The target is a DUF3795 domain-containing protein from a Candidatus Bathyarchaeota archaeon.

Target sequence: MADMDHSLLAPCGILCTLCVAYQGYTMKGTQRKHKCTGCRDYNKNCAFLKRDCEKLKENLVDYCIECIDFPCENLMRIDKRYREKYETSLIENLCEIQKIGATQFIEKQLERYKCPNCRETICMHTVKCYNCGYQLQS

Starting nanobody, numbered sequentially along the chain: QVQLVETGGGLVQPGGSLKLSCAASGSVSGIIYMGWYRQAPGKQRELVATMSRRGNFYSEDSVKGRFTISRDNAKNTVYLQMNSLKPEDTAVYYCNALVFLGSAEYYWGQGTQVTVSS

This is the structural model for those sequences.
């Protein structure tokens, strides 16, 4: 409980431990030579909000909900894609983080994505557990 | 609690125009965004356009250039100006809002029918 790593909670409201790239795979299932280390550090596949946002590059906000332009067009576009493809709203996540704090939000996310077979973390993008091979029907 | 009331639907010929309105009432200070979905018979509801309280917006490619979303903050109202209407735009159009007042919740209007037919 006290060992929760908040740095893996991205400014956009995604918990990076759920991400296919962080878990070390591509969307096609091939294993990556180099795992993503999180959106706050560096992440080619997930960091385009940070890449294209000066406020995030300059650490002027910690989460997108703190931005005076929240929700910006880029966040709204990605939020729509995530709602359609991954049953996840970035904007809802950001609201929940603000309501209950990062620690409780991370705990709820890990519970939602707990593998029923081996109790490791299911990937949100592929709905597969890479520890035991369990596949969730989306 | 937020209530959404759509107006402005109707029957138009192809190439025609309509302007939809959605007025929000109740606990409107928590509105993050409002927008429009549509649902044709036998199809799933799909997003048309959304606009935040601050004017940031997104619209689907299929309606870009033909549909324009706008808002009047004083009236807590969003509008959808629909030009160059096609038969495939025929659907029930629903107003939608995401509201954050301690928790994030979606609200929906009752819908307004838009029919594009000769």
């Amino acid at each position: 409980m006290a060992d929760m790593d908040h740095s893996l909670l991205a400014p956009c409201g995604i918990l990076c431990t759920l991400c296919v790239a962080y878990q070390g795979y591509t969307m096609k299932g091939t294993q990556r030579k180099h795992k993503c280390t999180g959106c706050r550090d560096y992440n080619k596949n997930c960091a385009f909000l940070k890449r294209d946002c000066e406020k995030l590059k300059e650490n002027l906000v910690d989460y997108c909900i703190e931005c005076i332009d929240f929700p910006c067009e880029n966040l709204m576009r990605i939020d729509k894609r995530y709602r359609e493809k991954y049953e996840t709203s970035l904007i809802e996540n950001l609201c929940e983080i603000q309501k209950i704090g990062a620690t409780q939000f991370i705990e709820k996310q890990l519970e939602r994505y707990k593998c029923p077979n081996c109790r490791e973390t299911i990937c949100m993008h592929t709905v597969k557990c890479y520890n035991c091979g369990y596949q969730l029907q989306s | 609690q937020v209530q959404l009331v759509e107006t402005g639907g109707g029957l138009v010929q192809p190439g025609g125009s309509l302007k939809l309105s959605c007025a929000a009432s109740g606990s409107v200070s928590g509105i993050i965004y409002m927008g429009w979905y549509r649902q044709a018979p036998g199809k799933q509801r799909e997003l048309v356009a959304t606009m935040s309280r601050r004017g940031n917006f997104y619209s689907e490619d299929s309606v870009k250039g033909r549909f324009t979303i706008s808002r009047d903050n004083a009236k807590n109202t969003v509008y959808l100006q629909m030009n160059s209407l096609k038969p495939e735009d025929t659907a029930v159009y629903y107003c939608n809002a995401l509201v954050f007042l301690g928790s994030a919740e979606y609200y929906w209007g009752q819908g307004t029918q838009v029919t594009v037919s000769s």

All structures and outcomes described here were computed, and none was measured in an experiment.

## Round 1: Leu98 and Phe100

The binder's CDR3 changes Leu98→Asp and Phe100→Leu were together predicted to impair binding severely. In the template, the best design so far, Leu98 packed against target Ile91 and Phe100 against Cys95, both helical residues. The variant had no reliable pose. A carboxylate beside an isoleucine could be costly, but the pairing left each change's share unknown.

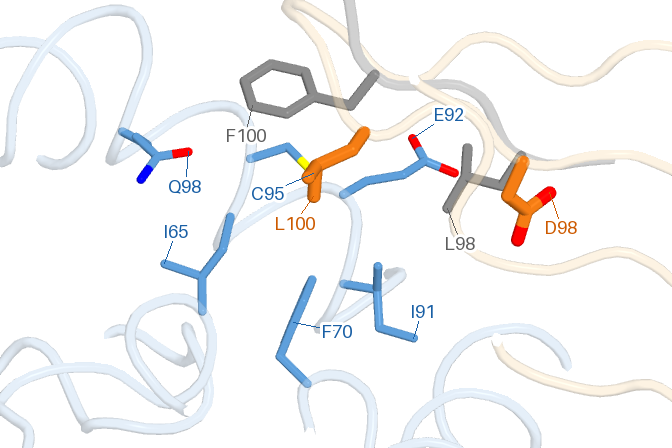
Leu98→Asp and Phe100→Leu, overlaid on the earlier pose near Ile91 and Cys95, with old side chains gray, new ones orange and target residues blue. Only one of the repeated predictions is pictured each time, with dashes for its possible hydrogen bonds; the text follows the consensus of the predictions, so the two can differ.

## Round 2: Arg54

Arg54→Ser, in CDR2, left predicted binding about the same. The arginine had lain against the target's loop residues Ile68 and Asp69, hydrogen bonding to the Ile68 backbone. Serine touched Asp69 and bonded to its backbone instead, while binder Thr50 picked up contact with target Met76. One backbone bond apparently substituted for another, and the template was kept.

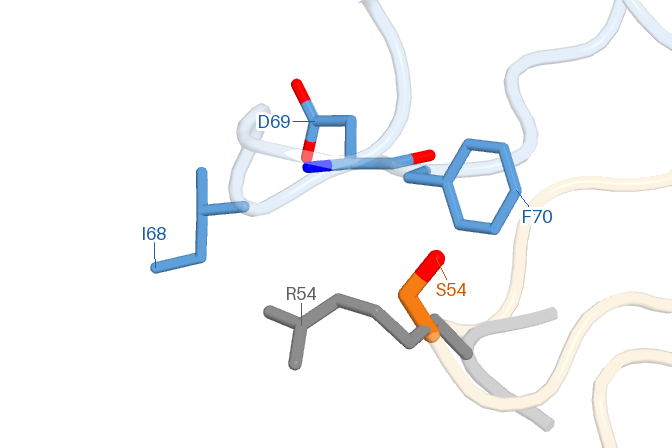
Arg54→Ser beside target Ile68, Asp69 and Phe70.

## Round 3: Tyr106

The calculation strongly disfavored Tyr106→Lys in CDR3. The tyrosine had both packed against the target's helical Glu92 and hydrogen bonded to it. Lysine might seem a natural partner for glutamate, yet no convincing complex emerged. A flexible, charged chain probably could not replace a rigid ring holding a hydroxyl in position.

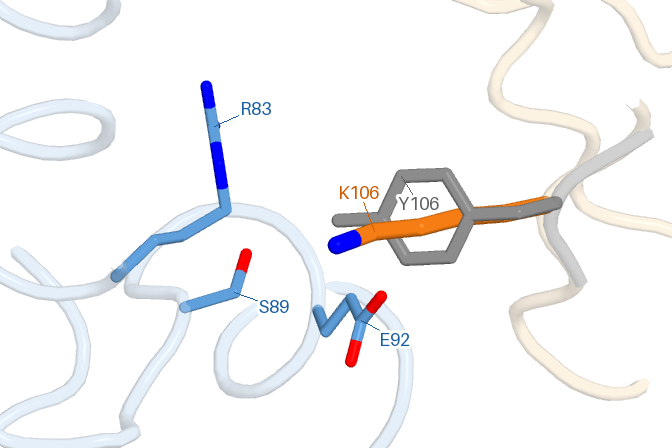
Tyr106→Lys with target Arg83, Ser89 and Glu92.

## Round 4: Phe57

With Phe57→Leu in CDR2, the design ranked far worse. The phenylalanine had only grazed target Glu73 and Met76, so its contacts did not explain why the variant could not be placed with confidence. The ring may have supported the shape of the binder's own loop.

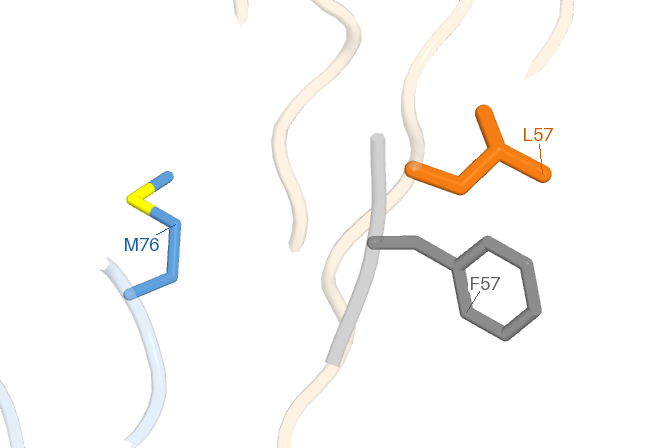
Phe57→Leu near target Met76.

## Round 5: Phe100

Phe100→Leu, on its own, was predicted to weaken binding greatly. The ring had rested on target Cys95, and with leucine there was no dependable pose. Keeping the position hydrophobic was evidently not enough, perhaps because a branched side chain fitted this helix surface poorly. This change alone could have accounted for round 1, leaving the effect of Asp98 unresolved.

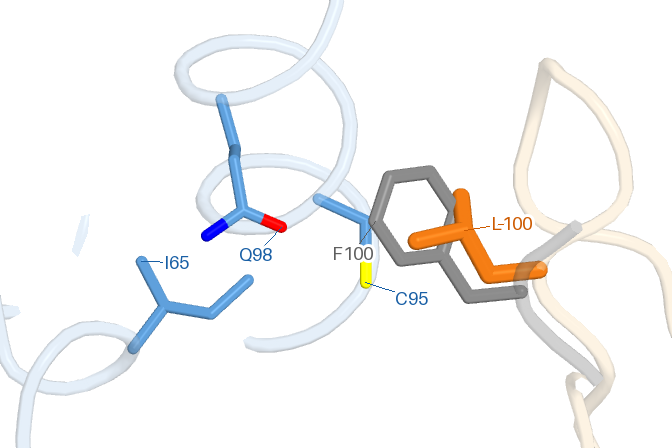
Phe100→Leu with target Ile65, Cys95 and Gln98.

## Round 6: Asn56 and Leu98

Asn56→Phe in CDR2, combined with Leu98→Phe in CDR3, ranked far below the template. Asn56 had hydrogen bonded to the backbone of target Asp69 and Pro71 and packed against Cys72, while Leu98 had contacted Ile91. The variant's placement was uncertain. A phenyl ring cannot make the amide's bonds, and extra bulk might have crowded either site, but neither change was isolated.

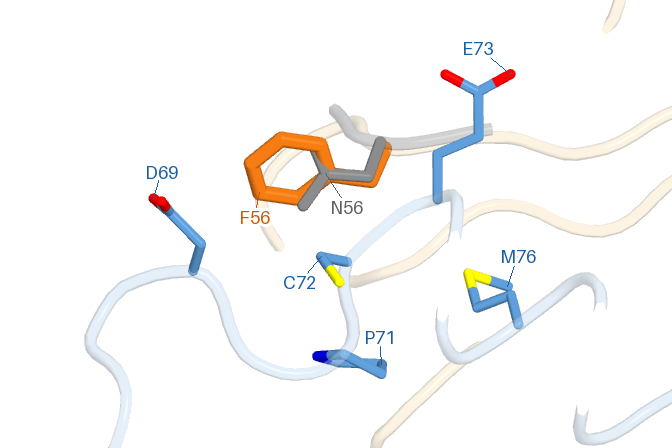
Asn56→Phe among target Asp69, Pro71, Cys72, Glu73 and Met76.

## Round 7: Ile32 and Ala104

Ile32→Tyr in CDR1 and Ala104→Gly in CDR3 were jointly disfavored by a wide margin. Ile32 had sat on a hydrophobic patch formed by target Phe70, Pro71 and Ile91, and Ala104 had touched Cys95. No trustworthy pose remained. Tyrosine may have been too large for the patch, or glycine may have removed useful packing and loosened the loop.

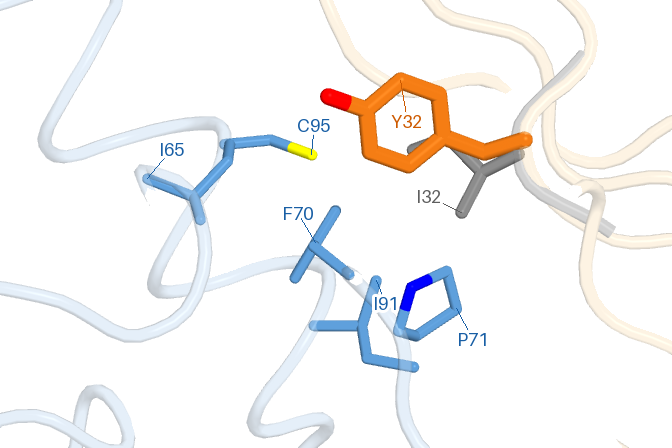
Ile32→Tyr, overlaid on the earlier pose near target Phe70, Pro71 and Ile91.

## Round 8: Tyr106

Tyr106→Leu was predicted to impair binding sharply. Leucine offered nonpolar surface but no way to keep the tyrosine's hydrogen bond to target Glu92, and the calculation found no secure arrangement of the complex. Together with the lysine result, this suggested that the site depended on the ring, its hydroxyl or both.

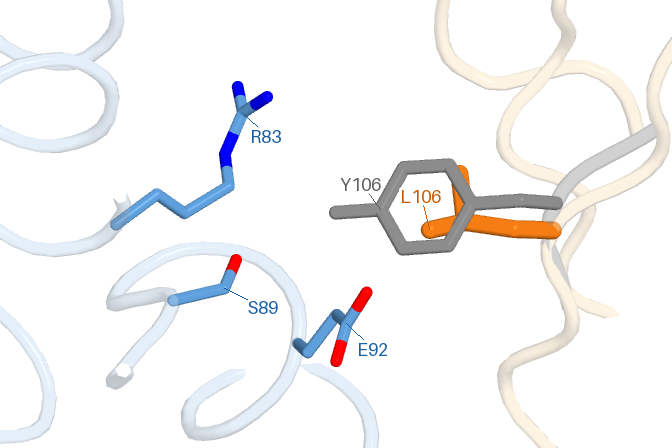
Tyr106→Leu with target Arg83, Ser89 and Glu92.

## Round 9: Tyr58 and Leu98

Pairing Tyr58→Asp in CDR2 with Leu98→Asn in CDR3 made the design rank much worse. Tyr58 had lain against the target's helical Arg77 and Lys80, whose long aliphatic stems suit an aromatic ring, and Leu98 against Ile91. The variant gave no reliable pose despite aspartate's complementary charge. Lost packing at either site could have been responsible.

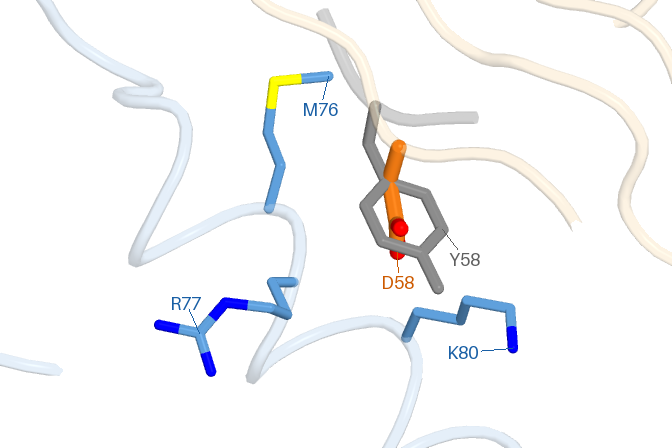
Tyr58→Asp, overlaid on the earlier pose near target Met76, Arg77 and Lys80.

## Round 10: Thr50

Thr50→Gln, in CDR2, was predicted to improve binding. Threonine had hardly reached the target's helical Met76, whereas glutamine packed against it. The longer side chain probably filled a gap, offering its methylene groups to the methionine while keeping a polar tip. This variant became the template.

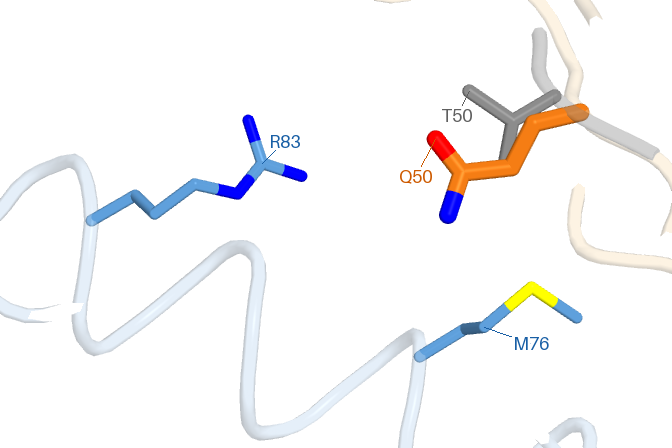
Thr50→Gln with target Met76 and Arg83.

## Round 11: Phe100

Phe100→Ile ranked worse than the new template. There, the phenylalanine packed against target Cys95 and Lys99, while isoleucine retained only Cys95. Like leucine, it seemed a poor match for this stretch of helix, possibly because a compact, branched hydrocarbon could not extend to the residues beyond the cysteine. Phe100 stayed.

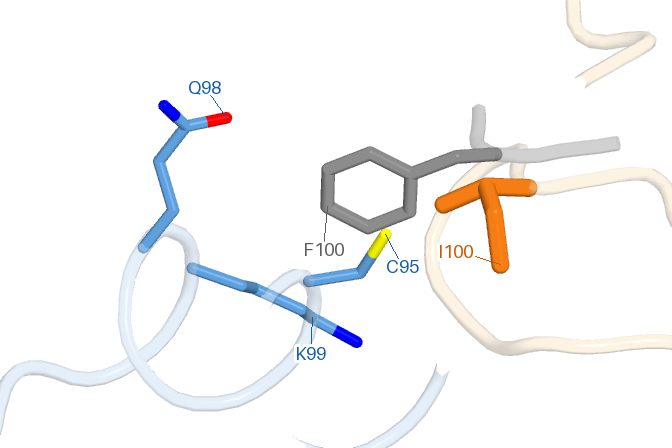
Phe100→Ile with target Cys95, Gln98 and Lys99.

## Round 12: Arg54

The calculation favored Arg54→Lys. Arginine had packed against target Ile68 and bonded to its backbone, whereas lysine only brushed it. Elsewhere, binder Asn56 gained packing against target Glu73, and Tyr58 a hydrogen bond to Lys80. The benefit may thus have come from CDR2 settling differently, and, as serine had suggested, arginine was dispensable. Lys54 joined Gln50 in the template.

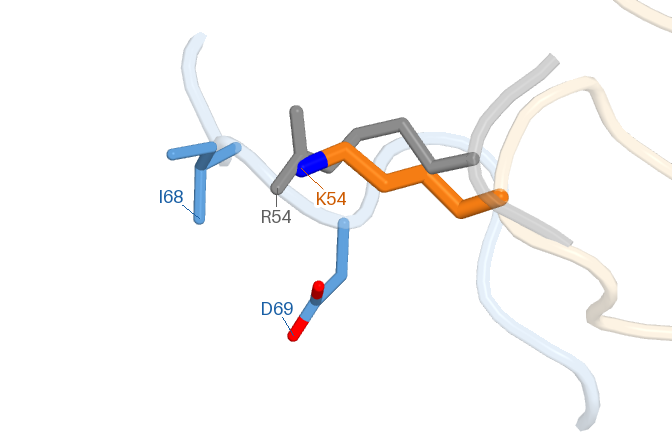
Arg54→Lys beside target Ile68 and Asp69.

## Round 13: Phe100 and Ser103

Phe100→Asn and Ser103→Gly, both in CDR3, were together predicted to strengthen binding. In this template Phe100 packed against target Cys95 and Gln98; asparagine kept the Cys95 contact and hydrogen bonded to Gln98. Glycine gave up most of serine's packing against target Lys99, but the backbone of binder Gly102 now bonded to that lysine, and Ala104 gained contact with target Glu92.

An amide could engage the helix's polar residues as leucine and isoleucine could not, and glycine may have let the loop turn more easily. The credit could not be divided, and both changes were carried forward.

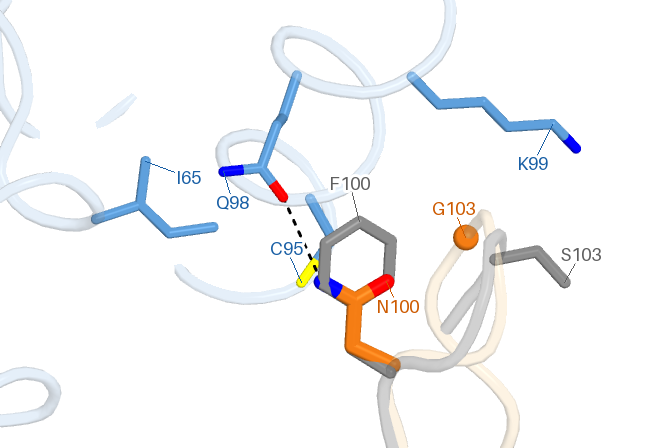
Phe100→Asn and Ser103→Gly with target Cys95, Gln98 and Lys99.

## Round 14: Ser52

Ser52→Met, in CDR2, was heavily disfavored by the calculation. Serine had packed against target Pro71. Methionine kept that contact and reached Met76, and binder Arg53 gained a hydrogen bond to the target's Phe70 backbone. However, hydrogen bonds present in the template disappeared: binder Gln50 to target Arg83, Lys54 to the Ile68 backbone, and Asn56 to the Asp69 backbone. The larger side chain probably nudged CDR2 out of register, so serine was retained.

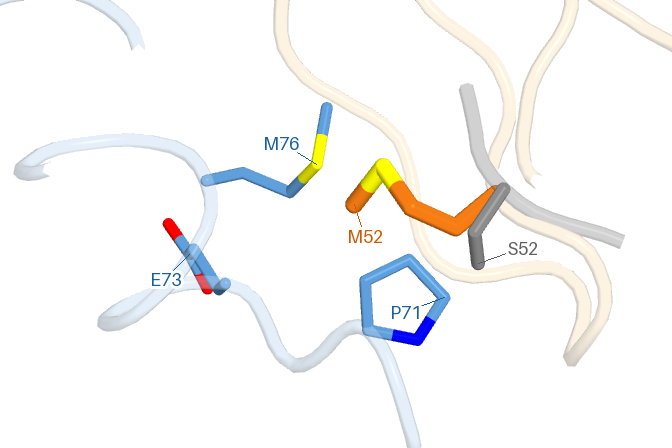
Ser52→Met with target Pro71, Glu73 and Met76.

## Round 15: Phe57

Phe57→Tyr made no appreciable difference to predicted binding. Like phenylalanine, tyrosine only skimmed target Glu73 and Met76. Tolerance of tyrosine, set against the earlier result with leucine, was consistent with an aromatic ring supporting the binder's structure. The template kept Phe57.

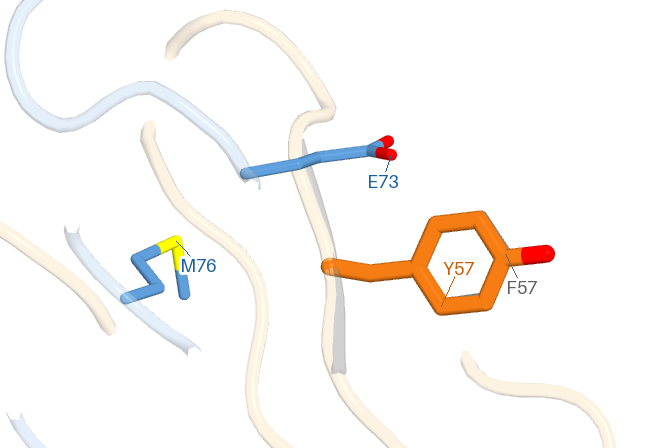
Phe57→Tyr near target Glu73 and Met76.

## Round 16: Leu98

Leu98→Val was predicted to weaken binding. Leucine had packed against target Ile91, but valine made no consistent contact with the target, and binder Gln50 lost its hydrogen bond to target Arg83. Valine was probably too short. As the only isolated change at this position, it gave the clearest evidence for keeping leucine.

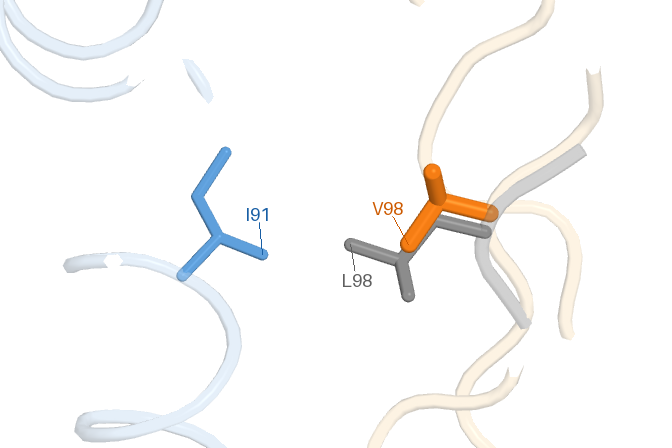
Leu98→Val near target Ile91.

## The resulting design

The best design was that of round 13, carrying Thr50→Gln, Arg54→Lys, Phe100→Asn and Ser103→Gly. It ranked far better than the starting nanobody, and its interface was predicted with confidence.

Final sequence: QVQLVETGGGLVQPGGSLKLSCAASGSVSGIIYMGWYRQAPGKQRELVAQMSRKGNFYSEDSVKGRFTISRDNAKNTVYLQMNSLKPEDTAVYYCNALVNLGGAEYYWGQGTQVTVSS

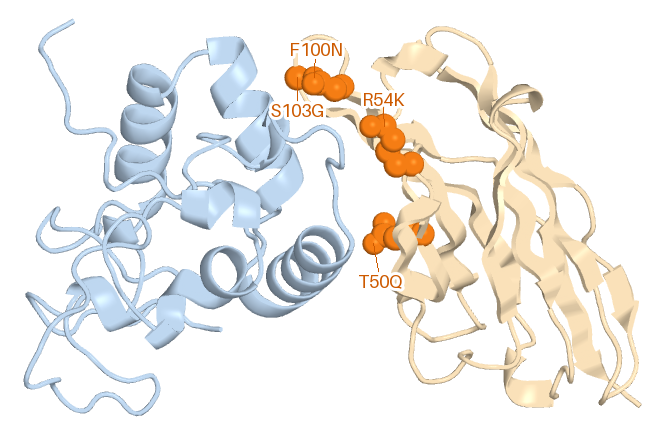
The final complex, with the target pale blue, the binder pale orange and the side chains that differ from the start as orange spheres.

## What the target wants

The predictions favored hydrophobic cover over target Phe70, Pro71 and Ile91, supplied by binder Ile32, Tyr33 and Leu98, with leucine's reach preferred to valine's. Along the target loop from Ile68 to Cys72, they favored a small residue at binder position 52 and polar side chains that bond to the backbone, as Lys54 and Asn56 did. Position 54 was forgiving, though lysine ranked best.

On the target helix bearing Met76, Arg77, Lys80 and Arg83, the favored binder offered glutamine at 50 and tyrosine at 58, both combining packing with hydrogen bonding. Its framework also took part, though these positions were never varied: Tyr37 bonded to target Arg83, Leu47 packed against Lys80, and Glu60 formed a salt bridge with Lys80 while lying near the like-charged Glu84.

Along the helix from target Glu92 to Lys99, the predictions favored tyrosine at binder position 106 and the pairing of Asn100 with Gly103, with Ala104 packing and the Gly102 backbone hydrogen bonding alongside. They argued against leucine or isoleucine at 100, lysine or leucine at 106, methionine's bulk at 52, and loss of the aromatic ring at 57, even though that ring scarcely met the target.